# Shaping a nanobody against an HPt domain

An asparagine on one of the target's helices offers an amide that can both donate and accept hydrogen bonds, and two loops of the starting nanobody meet there. The target is an HPt domain-containing protein from a BD1-7 clade bacterium.

Target sequence: MTQPTVDDLALKELRAIMGEDFQLLVDTFVQDSQVRIESIKQAIEGLDAEALRVAAHSFKGSALNLSAGKLTELCRQLEQKGRDGTLEGAAQILMDIRTEYDAVRAHLRAE

Starting nanobody: QVQLQESGGGLVQAGGSLRLSCAASGNVDYSLIMGWYRQAPGKEREFVAAILVVGSTRYADSVKGRFTISRDNAKNTVYLQMNSLKPEDTAVYYCASGFKHYWGQGTQVTVSS

The predicted pose of the binder on its target:
């Protein structure tokens, strides 16, 4: 069983509240996501568990705003690894994050 | 793990003003959207105002021109300035982050005639 990429009911409500500013919200999310994915990559390469925790925490927060449940859960898993002081398995989770982020971005850009 | 704490509610006469605050703590260091909702007895929780991290704001029609939302990103705090209050504004006011994924416990606003 798979989680949906984005909760469409929540997204419809978000579009209704934001009106014309919905595109601004999506653009902000995309810009933030690109930065945070790079920060996660650098933290893994540098074996820096605290930097991993911080970057993953921030990305989790951004994903929640868009009701992107799968992306949020993947970020939570990386945040927990950073909290535990380990990088084990973090590279695979980052690959999964890249895949899910692409799906989320495509979904948010579609009408 | 995410905590939102509202304050500033109370009893005020119609025409008066109140300023609500919502301090975020724990793991809510960043949110693209923060906002205020309210719930009157016997009614569903309704949208009041939202503010994006980039400063753009949105308001329910019933409060436009009377309420102002603002945020202080350095303090992780969101404010709701409520002017020209009416008895119809009586409700528990809730702060929200992560687009309705995190809620405060609420603060009561009562506007007497």
């Amino acid at each position: 069983m798979t989680q949906p990429t984005v909760d469409d009911l929540a997204l419809k409500e978000l579009r209704a509240i934001m009106g014309e500013d919905f595109q601004l919200l999506v653009d902000t999310f995309v810009q933030d996501s690109q930065v945070r994915i790079e920060s996660i990559k650098q933290a893994i390469e540098g074996l820096d568990a605290e930097a991993l925790r911080v970057a993953a925490h921030s990305f989790k927060g951004s994903a929640l705003n868009l009701s992107a449940g799968k992306l949020t859960e993947l970020c939570r898993q990386l945040e927990q690894k950073g909290r535990d002081g380990t990088l084990e398995g973090a590279a695979q989770i980052l690959m999964d994050i890249r895949t899910e982020y692409d799906a989320v971005r495509a979904h948010l850009r579609a009408e | 793990q995410v905590q939102l704490q509202e304050s500033g509610g109370g009893l005020v006469q119609a025409g008066g003003s109140l300023r609500l605050s919502c301090a975020a703590s724990g793991n809510v260091d960043y949110s693209l959207i923060m906002g205020w909702y309210r719930q009157a007895p016997g009614k569903e929780r309704e949208f009041v105002a939202a503010i994006l991290v980039v400063g753009s704001t949105r308001y329910a029609d019933s409060v436009k021109g009377r309420f102002t939302i603002s945020r202080d990103n350095a303090k992780n705090t969101v404010y709701l300035q409520m002017n020209s209050l009416k008895p119809e504004d009586t409700a528990v006011y809730y702060c929200a982050s992560g687009f309705k994924h995190y809620w405060g416990q609420g603060t009561q606003v009562t506007v007497s005639s």

All structures and binding effects here are computed, and none is measured. Numbering runs sequentially along each chain rather than by an antibody scheme. Edited residues always belong to the nanobody, and each variant is compared with the working design, the best so far.

## The edges of the three loops

The first variant changes Tyr30 to Phe in CDR1 and Tyr102 to Gly in CDR3. Tyr30 hydrogen-bonds and packs with target Asp32, while Tyr102 lies against target Leu64. The pair is predicted to be harmful. Neither replacement keeps a steady contact, and the missing hydroxyl and missing ring may each contribute.

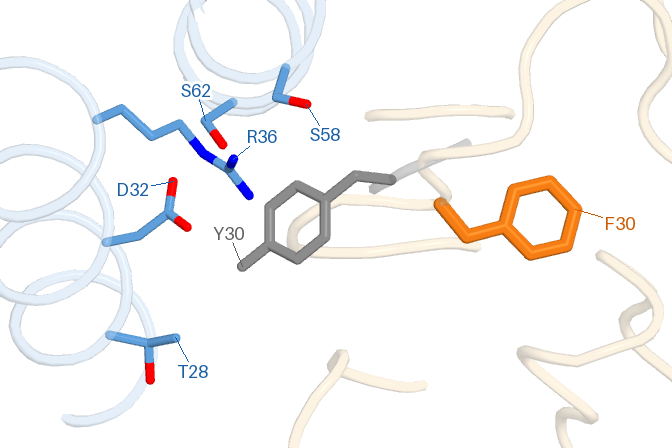
Tyr30 to Phe near target Asp32, Arg36 and Ser58, with the old side chain gray, the new one orange and target residues blue. Dashes in these pictures mark polar contacts in a single prediction; the description keeps to bonds found in a majority of the models.

In CDR2, Ser56 to Arg comes with Arg58 to Thr. Ser56 hydrogen-bonds to target Asp21, and Arg58 to the backbone of target Ile17 and Met18. This exchange is predicted to be harmless, though no improvement, so the working design stays. Arg56 forms a salt bridge with Asp21 and touches target Leu24, while Thr58 keeps only the Ile17 bond. Gain and loss may cancel.

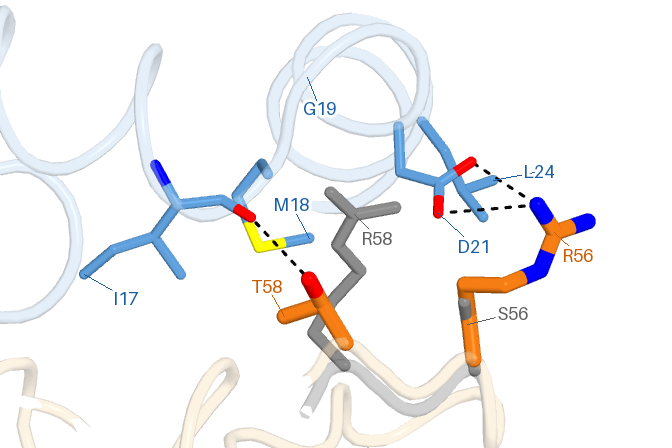
Ser56 to Arg and Arg58 to Thr beside target Ile17, Met18, Asp21 and Leu24.

## Around target Leu64 and Asn65

Ile33 packs on target Leu14 and Leu25 and bonds through its backbone to target Asn65, the central asparagine. Gly98 only grazes Leu64 and Asn65. Changing Ile33 to Gly and Gly98 to Ser is predicted to be very harmful, and no reliable binding arrangement emerges. Removing a hydrophobic side chain from the middle of the interface is a plausible cause.

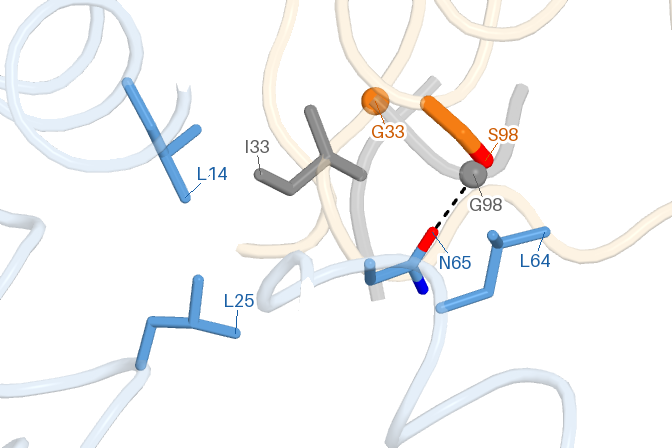
Ile33 to Gly and Gly98 to Ser with target Leu14, Leu25, Leu64 and Asn65.

The next variant takes Gly98 to Glu and Val53 to Ile, where the valine just brushes target Thr28. It is predicted to be helpful and becomes the working design. Glu98 packs on target Leu64 and Asn65, while Ile53 remains marginal. Covering surface that glycine left open probably matters, though the edits are not tested separately.

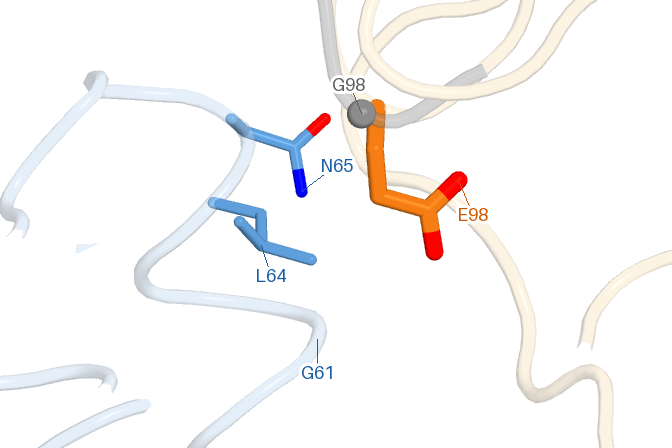
Gly98 to Glu beside target Gly61, Leu64 and Asn65.

## Small side chains in CDR1 and CDR2

Ser31 hydrogen-bonds to target Asn65, and Ser56 to target Asp21. Changing Ser31 to His and Ser56 to Trp is predicted to be strongly harmful. The complex cannot be modelled with confidence, perhaps because rigid rings cannot reproduce the serines' short-range bonds.

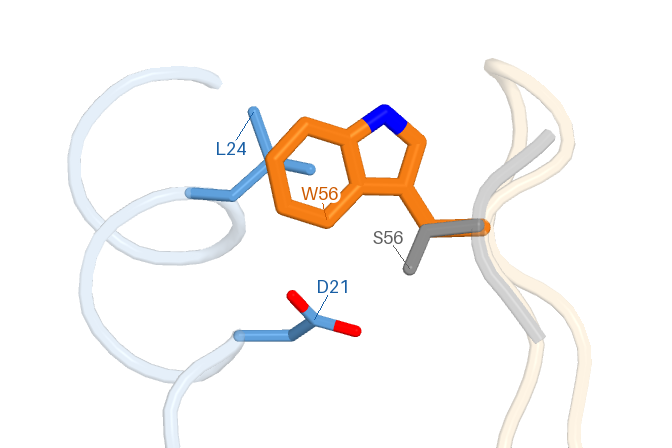
Ser56 to Trp, laid onto the earlier design's pose, near target Asp21 and Leu24.

Ala50 to Phe is paired with Tyr102 to Met. The alanine has only a glancing contact with target Ile17, and the tyrosine covers target Leu64. The prediction is again very harmful, with no dependable placement of the nanobody. A ring at position 50 may crowd the interface, or Tyr102 may be missed.

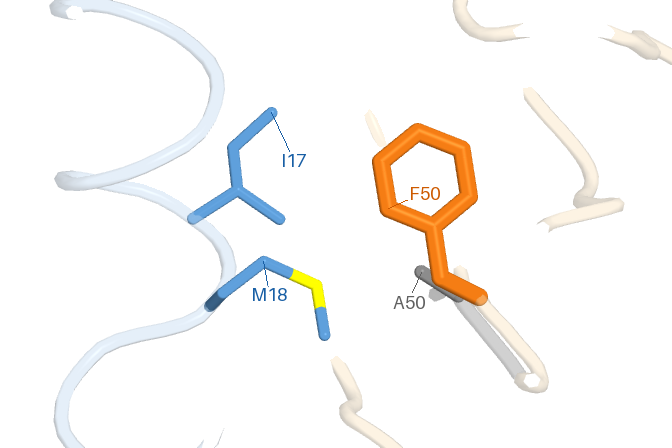
Ala50 to Phe facing target Ile17 and Met18.

## Where CDR3 and CDR1 meet the helices

Phe99 lies across target Glu13, Leu14, Ile17 and Asn65. His101 bonds to the backbone of target Leu64 and packs on it and on target Ser67. Changing Phe99 to His and His101 to Ser is predicted to be severely harmful, leaving the binding geometry uncertain. Histidine is probably too polar for the patch under Phe99, and serine offers less reach and surface than His101.

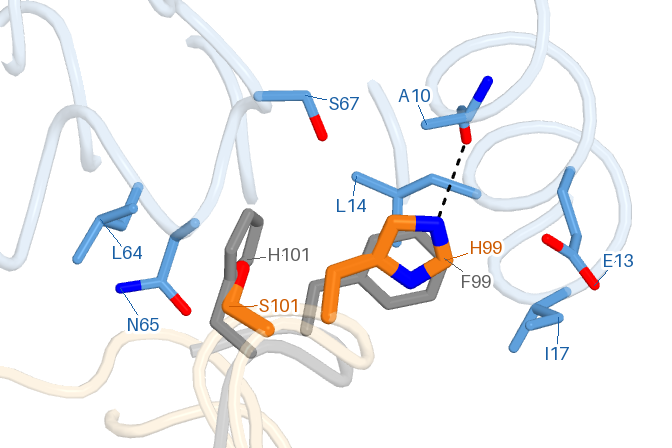
Phe99 to His and His101 to Ser among target Leu14, Ile17, Leu64 and Ser67.

Next come Tyr30 to Thr and Glu98 to His. In the working design Tyr30 no longer has a steady partner, while Glu98 rests on target Leu64 and Asn65. The combination is predicted to be helpful, and both edits are carried forward. Thr30 packs on target Ser58 and Gly61 and makes a backbone hydrogen bond to Asn65, and His98 covers Gly61 and Leu64. Glycine leaves the target helix open, which may let a compact threonine and a flat ring approach closely.

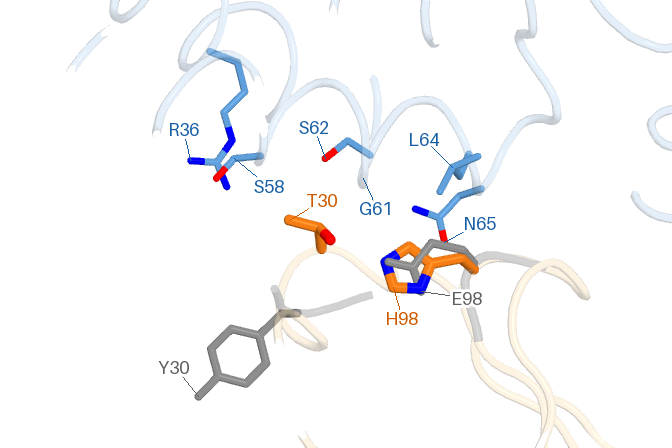
Tyr30 to Thr and Glu98 to His around target Ser58, Gly61, Leu64 and Asn65.

## The hydrophobic patch and its borders

Leu52 packs on target Met18, Leu24 and Leu25. Changing Leu52 to Ile, along with His101 to Leu at the Leu64 contact, is predicted to be very harmful. Ile52 keeps all three partners, but Leu101 loses the bond to the Leu64 backbone and the contact with target Ser67. Nearby, binder Phe99 and Tyr102 each lose a contact. This suggests that His101 helps position CDR3, although a cost from Ile52 cannot be excluded.

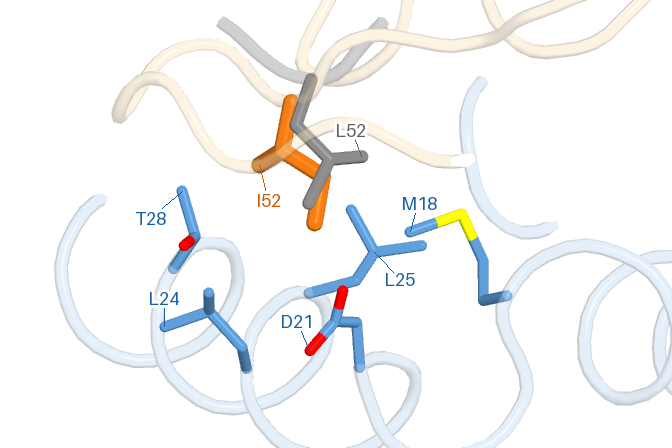
Leu52 to Ile against target Met18, Leu24 and Leu25.

Another variant takes Ile53 to Tyr, at the fringe of target Thr28, and Ser56 to Val, at the bond to target Asp21. The predicted effect is strongly harmful. Tyr53 finds no steady partner, and Val56 touches Asp21 without a hydrogen bond. Binder Arg58 gains a salt bridge to Asp21, but CDR1 loses several contacts. A nonpolar group against a carboxylate may be part of the cost.

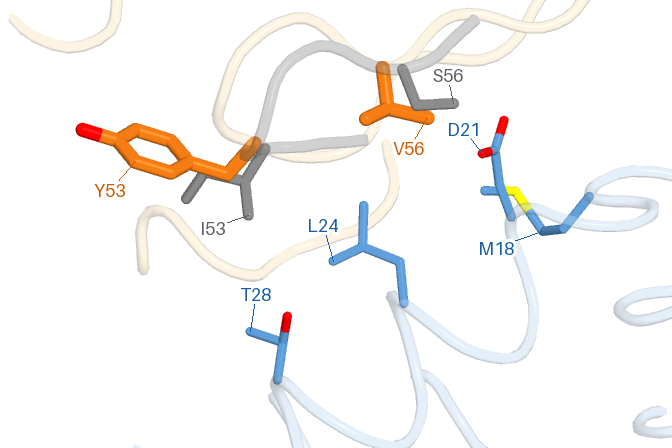
Ile53 to Tyr and Ser56 to Val near target Asp21, Leu24 and Thr28.

Ile33 now rests on target Met18, and Phe99 spans target Ala10, Glu13, Leu14, Ile17 and Asn65. Changing Ile33 to Leu and Phe99 to Trp is predicted to be harmful. Leu33 keeps the same contacts, but Trp99 misses Ala10, and binder Thr30 loses its hold on the target despite gains elsewhere in CDR1. The altered shapes seem to shift the loop.

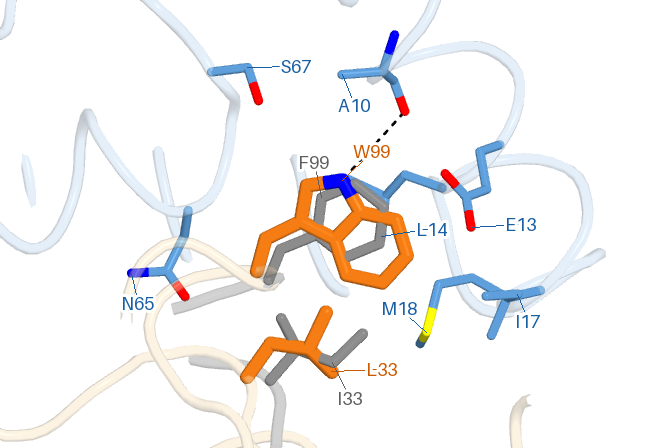
Ile33 to Leu and Phe99 to Trp with target Ala10, Leu14, Ile17, Met18 and Asn65.

Within CDR1, Ser31 to Ala accompanies Leu32 to Phe. Ser31 by now only skims target Asn65, while Leu32 packs on target Leu25, Phe29 and Asn65. This variant is predicted to be helpful and takes over as the working design. Ala31 stays peripheral. Phe32 keeps a backbone bond to Asn65 and spreads over target Thr28, Phe29, Asp32, Ser62 and Asn65, and binder Asp29 gains a salt bridge with target Arg36. The broader ring probably fills the space between the helices better, though Ala31 may contribute.

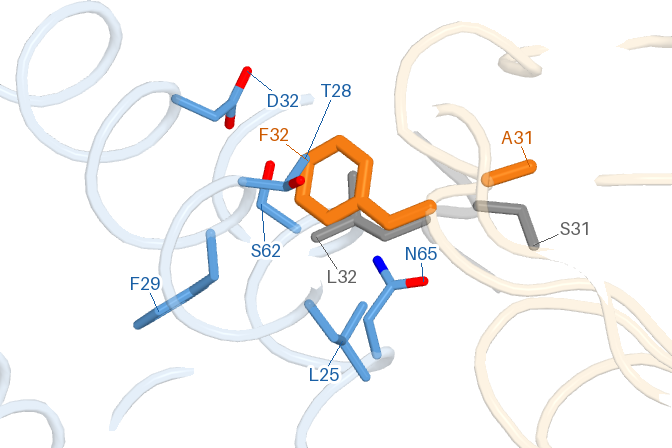
Ser31 to Ala and Leu32 to Phe beside target Thr28, Phe29, Asp32, Ser62 and Asn65.

## Charged rims and neighboring packing

Ser56 to Asp alters the partner of target Asp21, while Tyr102 to Arg replaces the ring on target Leu64. Together they are predicted to be very harmful, and the model yields no trustworthy complex. Repulsion between the two aspartates is a likely factor, although every variant that replaces Tyr102 has also fared badly.

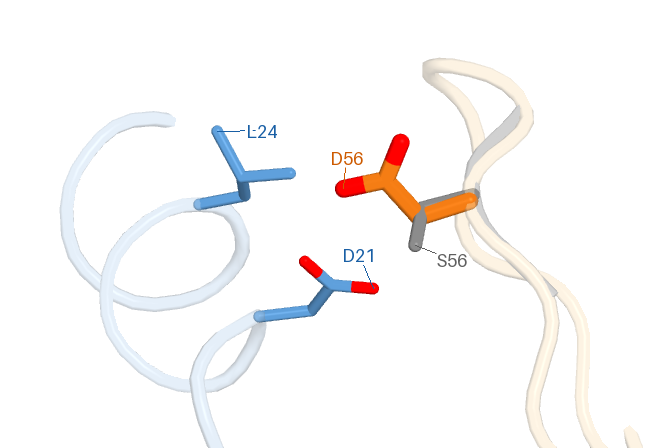
Ser56 to Asp, laid onto the earlier design's pose, beside target Asp21 and Leu24.

Asp29 holds the salt bridge to target Arg36, and Ala50 lightly meets target Ile17 and Met18. Changing Asp29 to Val and Ala50 to Trp is predicted to be strongly harmful. The bridge disappears. Trp50 packs on target Leu14, Ile17 and Met18, but binder Phe99 loses Ile17, so the new ring may simply displace an existing contact.

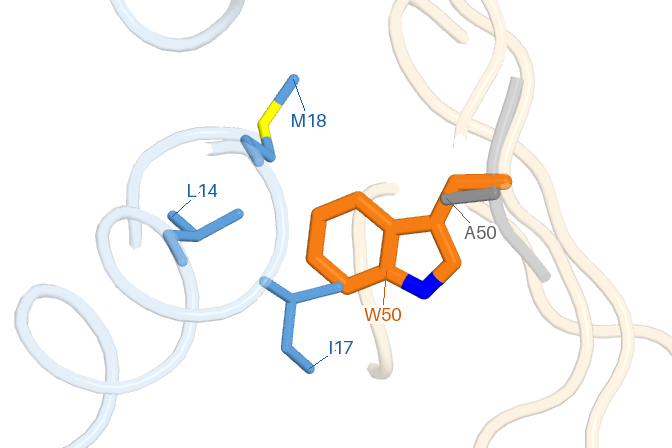
Ala50 to Trp against target Leu14, Ile17 and Met18.

Ile33 to Val comes with Arg58 to Pro. Ile33 touches target Met18 and Leu25, and Arg58 bonds to the backbone of target Ile17 and Met18. The outcome is predicted to be harmful, even though packing grows elsewhere. Val33 retains its partners, while Pro58 lies on Ile17 and Met18 but cannot donate hydrogen bonds. Those lost bonds are the most visible explanation.

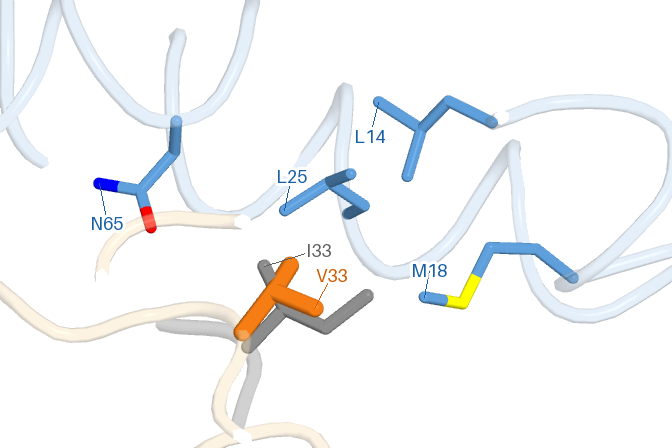
Ile33 to Val near target Leu14, Met18, Leu25 and Asn65.

## The surface around target Gly61 and Ser62

Thr30 sits on target Ser58, Gly61 and Ser62, and Ile33 on target Met18 and Leu25. Changing Thr30 to His and Ile33 to His is predicted to be severely harmful. His30 bonds to target Asp32 and Arg36 but leaves Gly61 and Ser62, and binder Asp29 loses its salt bridge. His33 loses Leu25, probably because a polar ring suits that hydrophobic patch poorly.

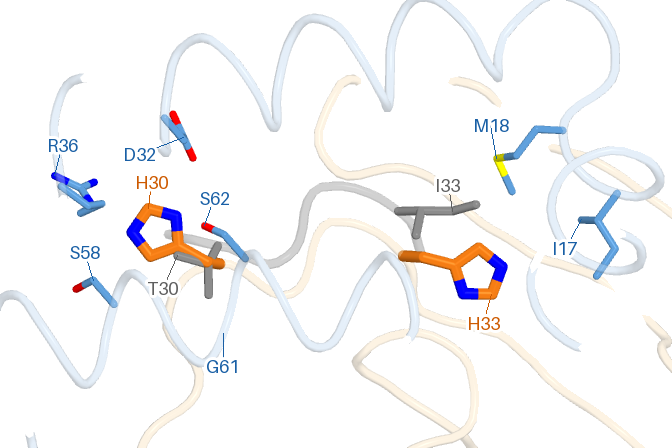
Thr30 to His and Ile33 to His with target Met18, Asp32, Arg36, Ser58 and Gly61.

Thr30 to Tyr is then combined with His98 to Asn, where the histidine covers target Gly61, Leu64 and Asn65. This pairing is predicted to be harmful. Tyr30 hydrogen-bonds to target Arg36 and Ser58, but the salt bridge from binder Asp29 breaks again. Asn98 bonds to the Gly61 backbone and leaves Leu64. The new hydrogen bonds apparently do not repay what is lost.

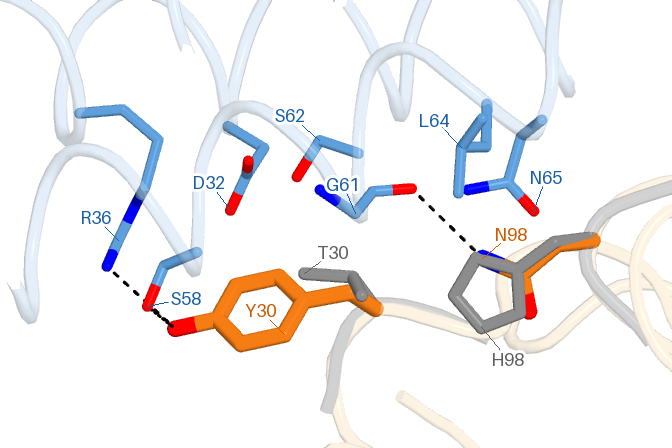
Thr30 to Tyr and His98 to Asn around target Arg36, Ser58, Gly61 and Leu64.

The same two positions, flanking target Gly61, take Thr30 to Phe and His98 to Gly. The result is predicted to be very harmful. Phe30 keeps target Ser58 and Gly61, but Gly98 hardly reaches Leu64 or Asn65. Binder Ile33 loses its bond to Asn65, and Asp29 its salt bridge. All three rings tried in place of Thr30 coincide with losing that bridge, suggesting that bulk here disturbs it.

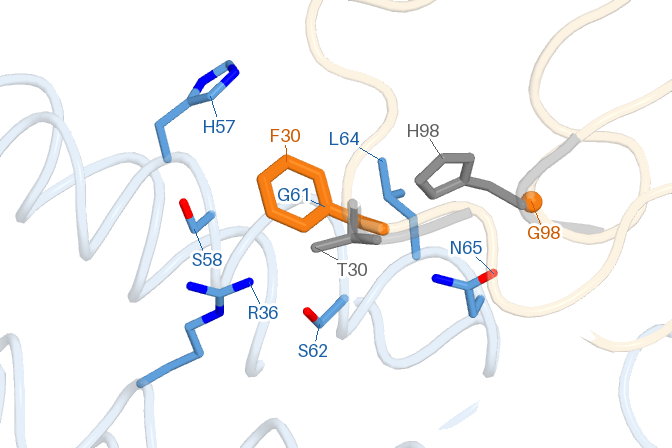
Thr30 to Phe and His98 to Gly near target Arg36, Ser58, Gly61, Leu64 and Asn65.

Phe32 spreads between target Phe29 and Ser62, and Phe99 covers target Ala10, Glu13, Leu14 and Ile17. Changing Phe32 to Leu and Phe99 to Leu is predicted to be strongly harmful. Leu32 retains only target Phe29 and Asn65, and Leu99 only Leu14. The salt bridge to target Arg36 also goes. Hydrophobicity alone seems insufficient without the breadth of the rings.

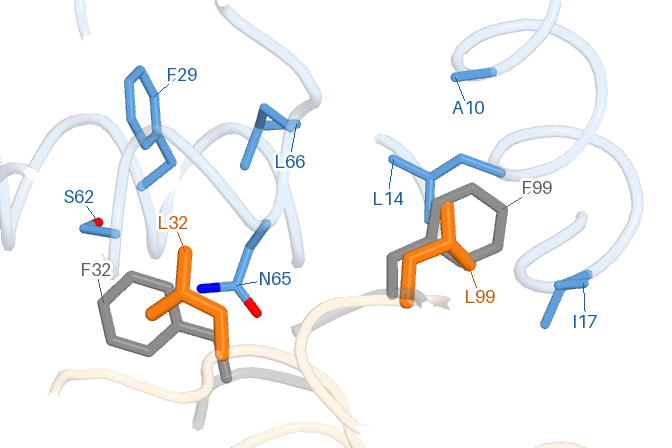
Phe32 to Leu and Phe99 to Leu with target Leu14, Ile17, Phe29, Ser62 and Asn65.

## The assembled interface

The best design overall carries Tyr30 to Thr, Ser31 to Ala, Leu32 to Phe, Val53 to Ile and Gly98 to His, the last by way of Glu. It is predicted to bind far better than the starting nanobody, and its interface is modelled with confidence.

Final nanobody: QVQLQESGGGLVQAGGSLRLSCAASGNVDTAFIMGWYRQAPGKEREFVAAILIVGSTRYADSVKGRFTISRDNAKNTVYLQMNSLKPEDTAVYYCASHFKHYWGQGTQVTVSS

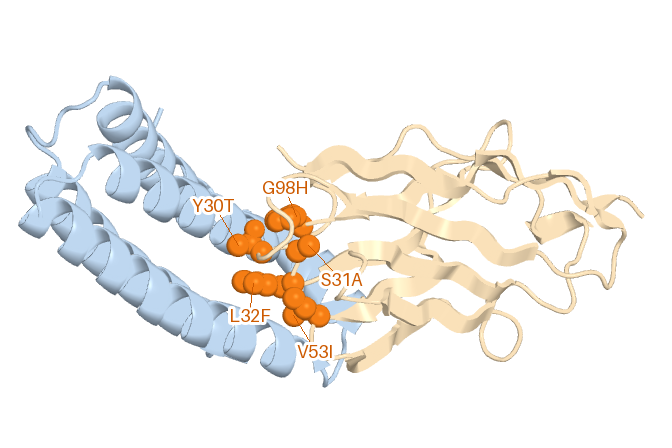
The final complex, with the target pale blue, the binder pale orange and side chains that differ from the start as orange spheres.

Because the edits came in pairs, preferences at single positions remain inferences. The predictions favor a CDR1 whose backbone bonds to target Asn65 from positions 30, 32 and 33. They favor compact Thr30 against target Gly61 and Ser62, and phenylalanines at 32 and 99 over target Phe29 and the Leu14–Ile17 patch. Ile33 and Leu52 supply aliphatic packing on target Met18 and Leu25, while His98, His101 and Tyr102 cover target Leu64.

At the rim, the predictions favor matched polar partners: binder Asp29 for target Arg36, Lys100 for target Glu13, a hydrogen-bond donor at 56 for target Asp21, and a donor at 58 for the target backbone at Ile17. They disfavor large rings at 30 or 50, polar replacements at 33 or 99, an acid facing Asp21, and extra packing gained at the cost of established polar bonds.